# Tuning a minibinder against a YaiI/YqxD family protein

The target is a YaiI/YqxD family protein from Desulfobacter, or possibly one domain of it.

Target sequence: MKIWVDADACPGVVKNILFRAADRTRVALAMVANHPIKIPQRNYITFFQVPGGFDEADNRILELLDKGDLVITSDIRLAAQVLEKEGHALNPRGHLYSKESIQEQIRMRAFKESLRDSGIDTGGPAAINQKNLSNFANHLNKWISNI

The starting binder has 94 residues: MSEKVLEIAEKLGDEILKLIELMEKEEDDDWYELVVGRKVEVDGKPKQLLGSVFYENGELKVKLALQDEKDGTEEVLKEMTAKEFKELVKKVRQ

Structure prediction before any mutation:
């Protein structure tokens, strides 16, 4: 079982939580990016470089994903595909995606995008706070405990 | 010098040289590496050429490896100093 991260889209503070969790537990951590990145020198932390372009990291993750793997993503469409493949998806802000609610979340996201395209201010994402990081770490540790 | 080491130097040499420049500006922190990859095919199988730059005992080093794309396992082909890598890139470009 492995954790997958699109490093281009993951906040640095969340990457640090992941690096420390991998160092503590030896869980396999796969970092995916379209450019060179900085990672700890550990044989359980690996790097996959993908071409630039839309969805290249997502496609590589879905191609290599095994049942039970965890994907760290704020992209709700990727999360839905991960759940269809019997993986787990965790938002960097500490939200664990579920099959029960994800279609409504997709519709709400699409609605907010249409409002922004029409010039209506929907508010941007807030800065990551300590409650977000605590929730993220709790879900991560729970997933690690179940492997 | 193996054929794959020469291939990494040819295909990733400029990118690794840039990583060396970036690491020279950083504090000596041997926890991290800068890593770059390039997808290739070896004997019909997808692999990744990897170049990483890191500090070891205060010396800047380069590691060249071949990675299995399915599970990320690495075969380290060569490890050398950054100075030796700069010389290798010059040689390959002749």
């Amino acid at each position: 079982m492995k954790i997958w991260v699109d490093a281009d889209a993951c906040p640095g503070v969340v990457k640090n939580i992941l690096f420390r969790a991998a160092d503590r537990t030896r869980v396999a951590l796969a970092m995916v990016a379209n450019h060179p990145i900085k990672i700890p020198q550990r044989n359980y932390i690996t790097f996959f470089q993908v071409p630039g372009g839309f969805d290249e990291a997502d496609n590589r993750i879905l191609e290599l994903l095994d049942k039970g793997d965890l994907v760290i993503t704020s992209d709700i469409r990727l999360a839905a595909q991960v759940l269809e493949k019997e993986g787990h998806a965790l938002n960097p802000r500490g939200h664990l995606y579920s099959k029960e609610s994800i279609q409504e979340q997709i519709r709400m996201r699409a609605f907010k995008e249409s409002l922004r395209d029409s010039g209506i201010d929907t508010g941007g994402p807030a800065a990551i706070n300590q409650k977000n990081l605590s929730n993220f770490a709790n879900h991560l540790n729970k997933w690690i405990s179940n492997i | 010098m193996s054929e794959k080491v020469l291939e990494i130097a040819e295909k990733l040499g400029d990118e690794i040289l840039k990583l060396i420049e970036l690491m020279e500006k950083e504090e000596d922190d041997d926890w991290y590496e800068l890593v770059v990859g390039r997808k290739v095919e070896v004997d019909g199988k997808p692999k990744q050429l990897l170049g990483s730059v890191f500090y070891e005992n205060g010396e800047l080093k380069v590691k060249l490896a071949l990675q299995d794309e399915k599970d990320g396992t690495e075969e380290v082909l060569k490890e050398m100093t950054a100075k030796e890598f700069k010389e290798l890139v010059k040689k390959v470009r002749q």

The site centers on target residues P36 to R42 and T46 to Q49, with helical residues such as D23 and R60 nearby. The binder's first strand pairs with target I37 and I39 through backbone hydrogen bonds.

Every structure and outcome here is computed, not measured. Each step mutates the baseline, the best binder so far.

## Step 1

Are Y32F and E69G together a predicted upgrade over the baseline?

Result: No, a sideways move. F32 keeps the tyrosine's packing on target K38, I39 and P40 and its backbone bond to Q41, so the hydroxyl seems dispensable. G69 gives up a salt bridge to target R60 with no evident net cost.

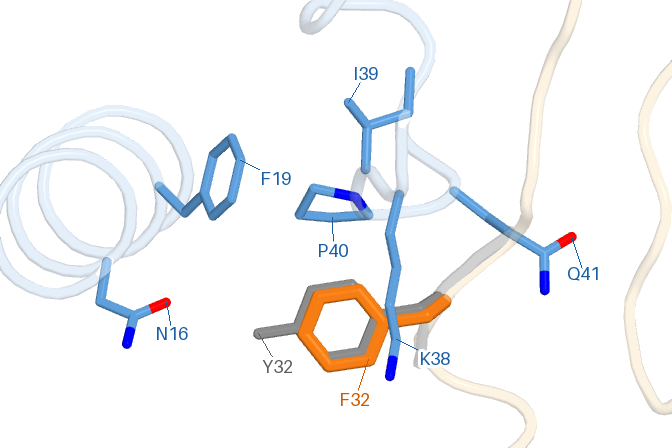
Y32F beside target K38 to Q41, with the old side chain gray, the new one orange and target residues blue. Dashes in these pictures mark polar contacts in a single prediction; the description keeps to bonds found in a majority of the models.

## Step 2

What do E7K and L34Y do to predicted affinity?

Result: They raise it, and both enter the baseline. Binder position 7, in the first helix, has no lasting target contact either way. On the first strand, L34 rests against target K38 alone, while the larger Y34 also reaches I37. That makes it the likelier contributor, though binder E33 loses its packing on target I39.

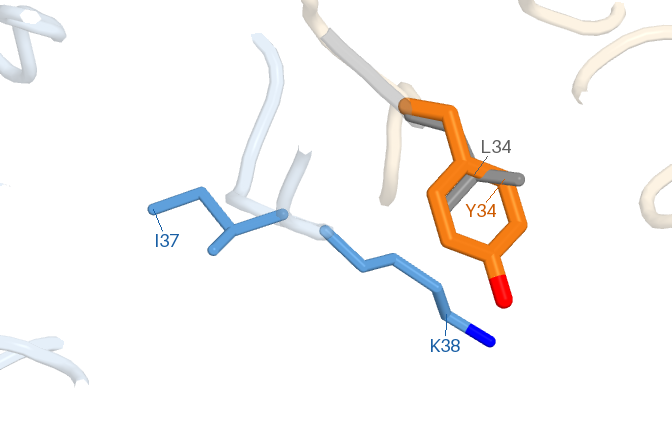
L34Y with target I37 and K38.

## Step 3

If built, would a variant with G37L, F54L and Q67L beat the baseline?

Result: Probably not; it is predicted to fall far short. The binder docks differently, with L37 against target N129, Q130 and L133. The bond from binder G37 to target Q49 disappears, as do the F54 contact with target Q41 and the Q67 bond to target F47. Leucine may not fit where glycine sat, but no mutation is tested alone.

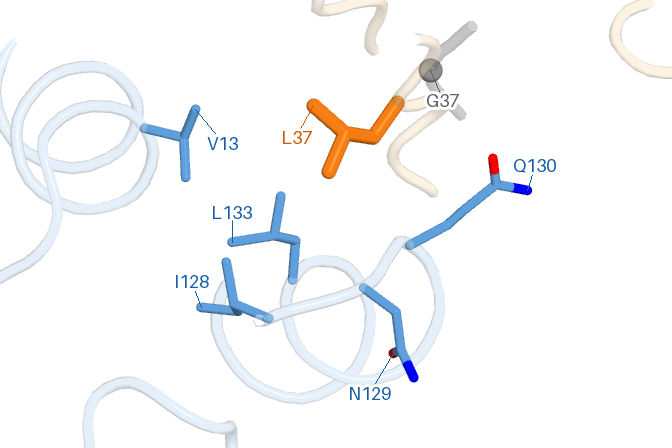
G37L near target N129, Q130 and L133, with the old binder laid onto the new pose.

## Step 4

Do E26Y, E33L and E69W upgrade predicted binding?

Result: No, they are a large downgrade. L33 keeps the strand pairing and adds packing on target I39, but the two loop mutations remove salt bridges to target K38 and R60. W69 leans on R60 instead. Binder Y34 and V35 both lose packing on target I37, suggesting a disturbed fit.

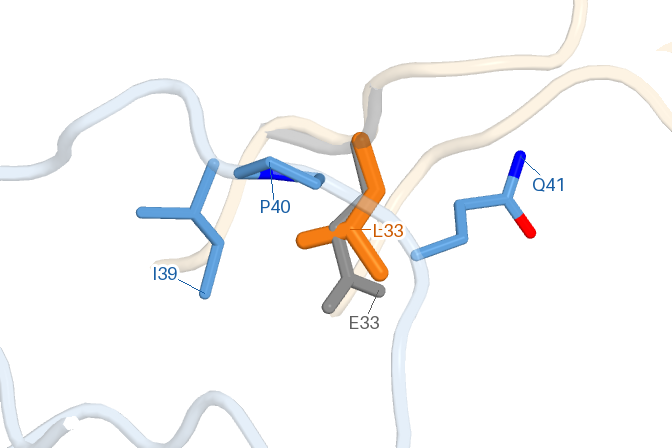
E33L with target I39, P40 and Q41.

## Step 5

How do Y32H and D68E change predicted affinity?

Result: They lower it sharply. H32 keeps the tyrosine's partners, binder position 68 still only grazes target F48, and binder D29 gains a salt bridge to target K38. These contacts do not explain the drop. Possibly the smaller, more polar histidine covers target I39 and P40 less well.

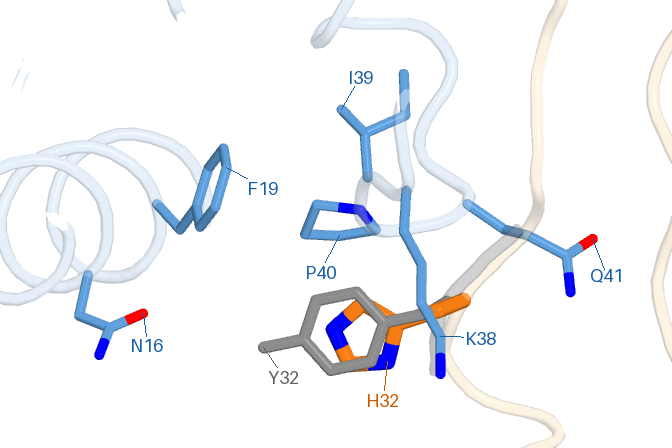
Y32H with target K38, I39, P40 and Q41.

## Step 6

Would a binder carrying V36K and Q67A outdo the baseline?

Result: Probably not; it is expected to be far weaker. K36 retains the valine's packing on target P36 and adds a hydrogen bond to target Q49. However, A67 cannot make the glutamine's bond to the target F47 backbone, and binder V35 slips off target I37. Either mutation could be responsible.

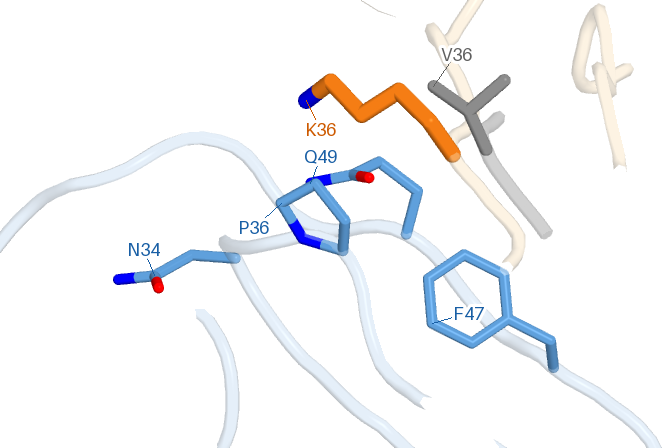
V36K with target P36, F47 and Q49.

## Step 7

Is the combination of E26K, F54Q and E69T a predicted upgrade?

Result: No, a steep downgrade. The complex is too uncertain for its contacts to be read. The mutations remove both acids that paired with target K38 and R60, plus the ring against target Q41. Binder K26 might also repel target K38.

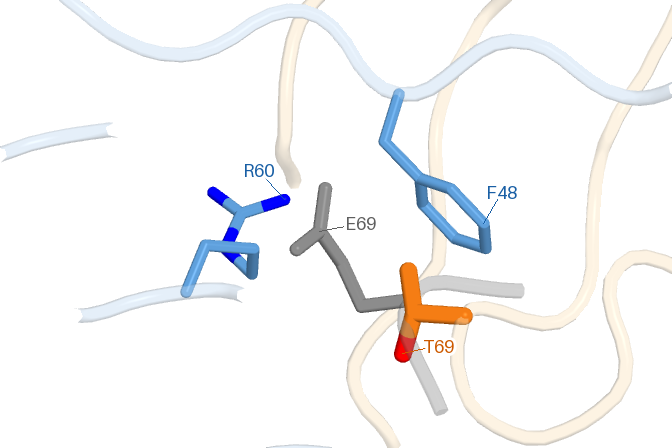
E69T with target F48 and R60.

## Step 8

What is the predicted effect of E15L, L19F and K39E on affinity?

Result: A large fall. In the binder's first helix, L15 loses a faint contact with target P36, while F19 packs there as leucine did. E39 removes a positive charge near target R60 but forms no salt bridge. Binder Y34 and V35 lose packing on target I37, and binder Q48 loses its bond to target F47. The bulkier F19 may shift the fit.

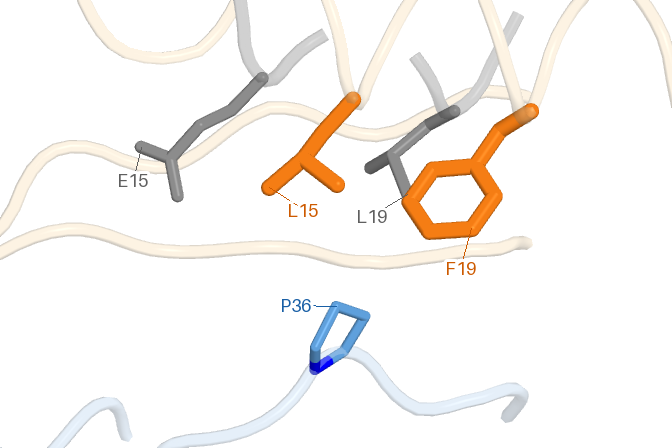
L19F and E15L with target P36.

## Step 9

If made, would the L19E and E69D variant bind better than the baseline?

Result: Probably not; the prediction is much worse. D69 preserves the salt bridge to target R60, but E19 hardly reaches target P36, a nonpolar surface better suited to leucine. Binder Y34 again loses target I37, and binder Q48 its bond to target F47. L19E is the likelier cause.

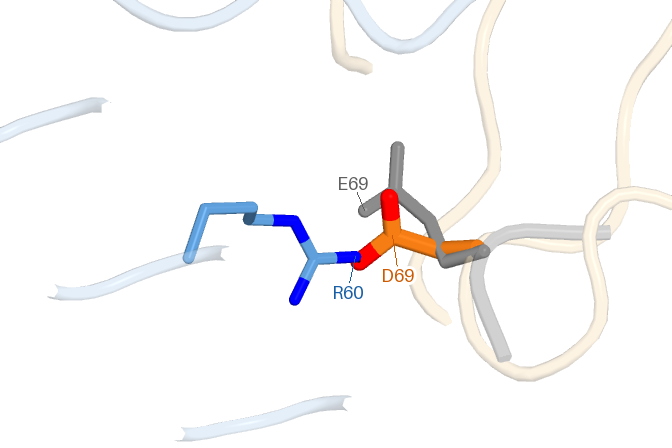
E69D with target R60.

## Step 10

Are W31E and E69I an upgrade in predicted binding?

Result: No, they are about level. E31 trades the tryptophan's packing on target D23, P40 and R42 for a salt bridge to R42, keeping the backbone pairing with target Q41. I69 makes the opposite trade, from salt bridge to packing on target R60. Both may be neutral, or they may cancel.

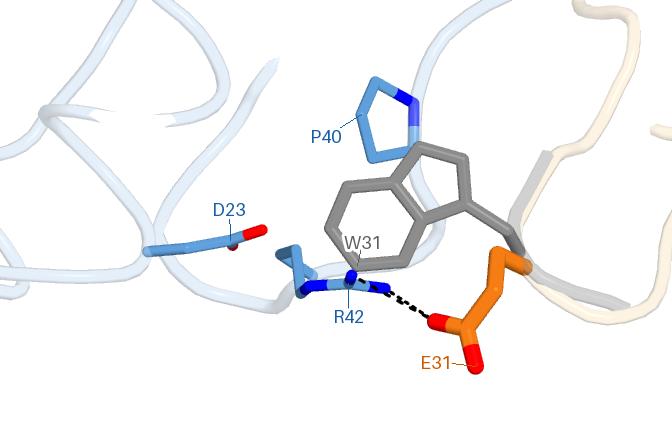
W31E with target D23, P40 and R42.

## Step 11

What do K39E, E69I and G72S do to modelled affinity?

Result: They raise it, and all three join the baseline. E39 turns a like-charge encounter with target R60 into a salt bridge. I69 gives up its own bridge to R60 and packs on target F48 and L64. S72, on the fourth strand, gains a hydrogen bond to target K2.

K39E and E69I each appeared earlier in variants that brought no gain. They may work as a pair, one taking over R60 while the other covers a hydrophobic patch, though S72 could also contribute.

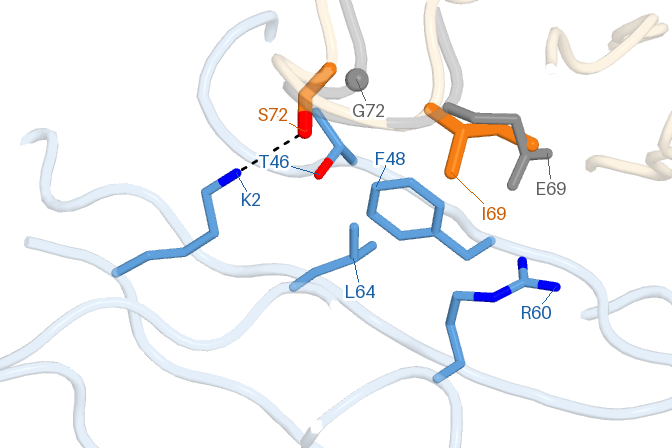
E69I and G72S with target K2, T46, F48, R60 and L64.

## Step 12

Would a variant built with E26M, Y32A and F54Y surpass the baseline?

Result: Probably not; it is predicted to trail badly. M26 drops the salt bridge to target K38, while Y54 still rests on target Q41. Binder Y32 covered target F19, K38, I39 and P40, but alanine reaches only K38. Neighboring binder residues D30 and W31 also lose contacts, so the ring may brace that loop.

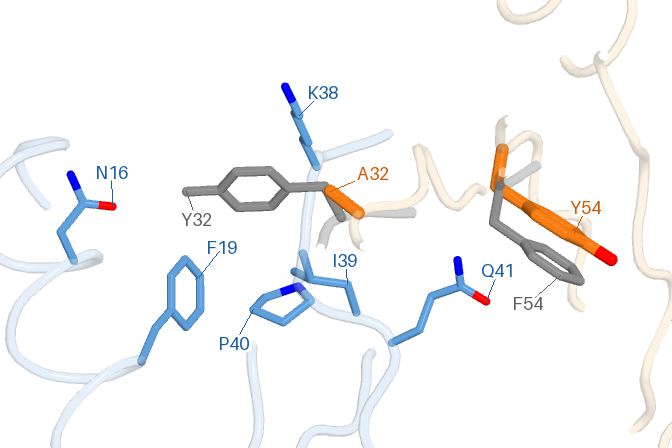
Y32A and F54Y with target F19 and K38 to Q41.

## Step 13

Do E26Q and Y34R amount to a predicted upgrade?

Result: No, a sideways move. Q26 loses the salt bridge to target K38. R34 loses target I37 and still packs on K38, despite their like charges. The contacts do not explain this tolerance, but it suggests that neither the bridge nor the ring is essential.

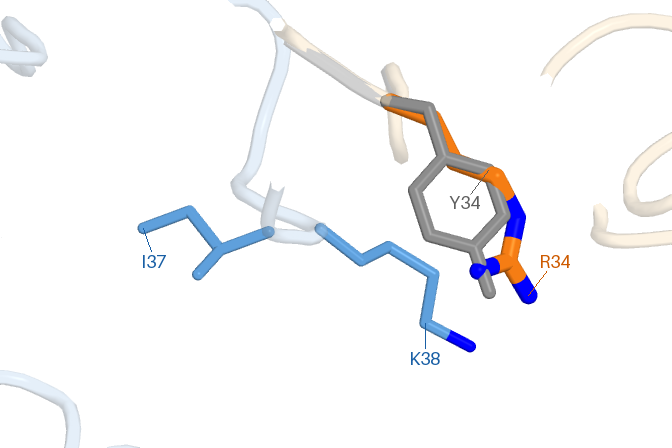
Y34R with target I37 and K38.

## Step 14

How does predicted affinity respond to Y34R, V35L and Q48M?

Result: It drops steeply, and no reliable binding position emerges. Y34R was tolerated in step 13, so suspicion falls on the other two. Binder V35 nestles among target I37, I39 and F47, where leucine's shape may not fit. M48 lacks the amide with which glutamine bonds to the backbone of target F47 and Q49.

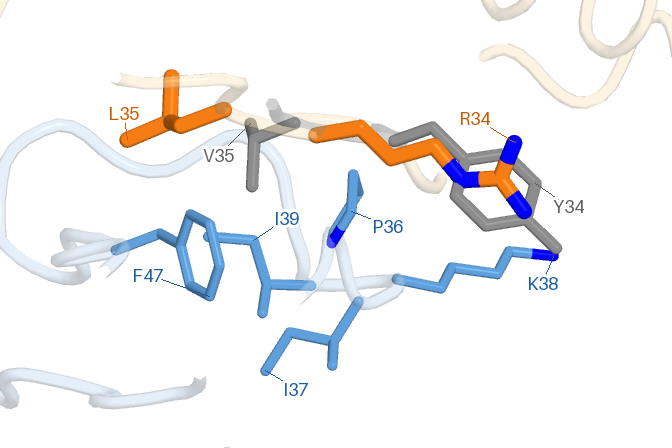
V35L and Y34R with target P36 to I39 and F47.

## Step 15

If built, would the D30Y and Q48Y variant beat the baseline?

Result: Probably not; it is expected to fall far short. Y30 keeps the backbone bond to target Q41. On the second strand, Y48 merely packs on target Q49, losing the glutamine's backbone bonds, and binder Y34 and V35 lose packing on target I37. As in step 14, this hints that the glutamine is an anchor.

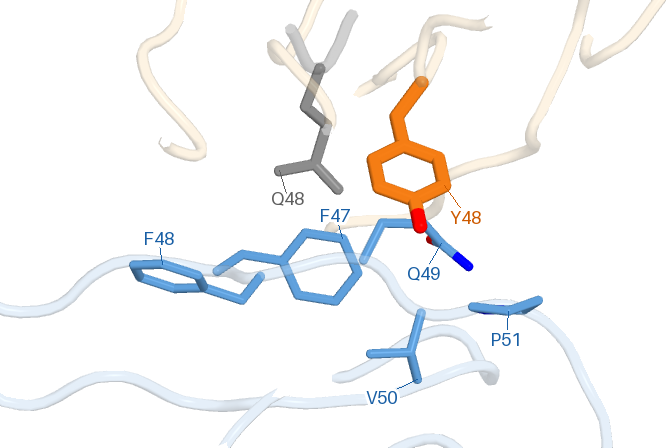
Q48Y with target F47 to P51.

## The resulting design

The best design, from step 11, carries E7K, L34Y, K39E, E69I and G72S. It is predicted to bind far better than the start, with a confidently modelled interface.

Its sequence: MSEKVLKIAEKLGDEILKLIELMEKEEDDDWYEYVVGREVEVDGKPKQLLGSVFYENGELKVKLALQDIKDSTEEVLKEMTAKEFKELVKKVRQ

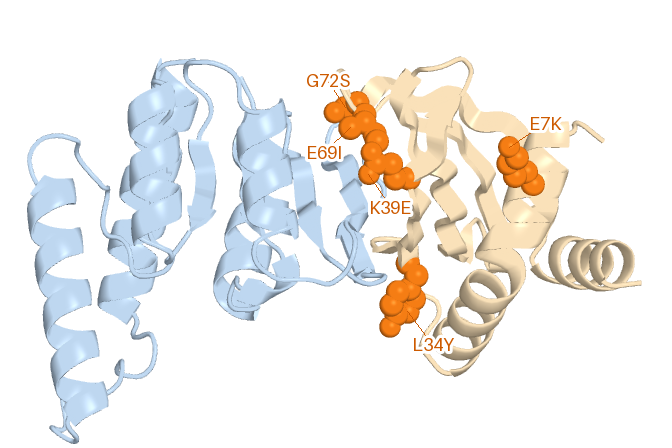
The final complex, with the target pale blue, the binder pale orange and side chains changed from the start as orange spheres.

## What this target wants

The predictions favor a binder whose residues 31 to 35 pair backbone to backbone with target Q41, I39 and I37. Along that stretch and beside it, they favor tyrosine or phenylalanine at binder position 32, valine at 35 and 36, glycine at 37, and leucine at 19 against target P36. Tyrosine suits position 34, though arginine is tolerated.

Further out, they favor glutamines at binder positions 48 and 67 to bond with the target backbone, an acid at 39 facing target R60, isoleucine at 69 on target F48 and L64, and serine at 72 near target K2. Salt bridges from binder positions 26 and 69 appear optional.

The predictions discourage shrinking the ring at binder position 32, putting charge or extra bulk at 19, enlarging 35 to 37, or replacing either glutamine. Because mutations always came in groups, each single-position preference remains an inference.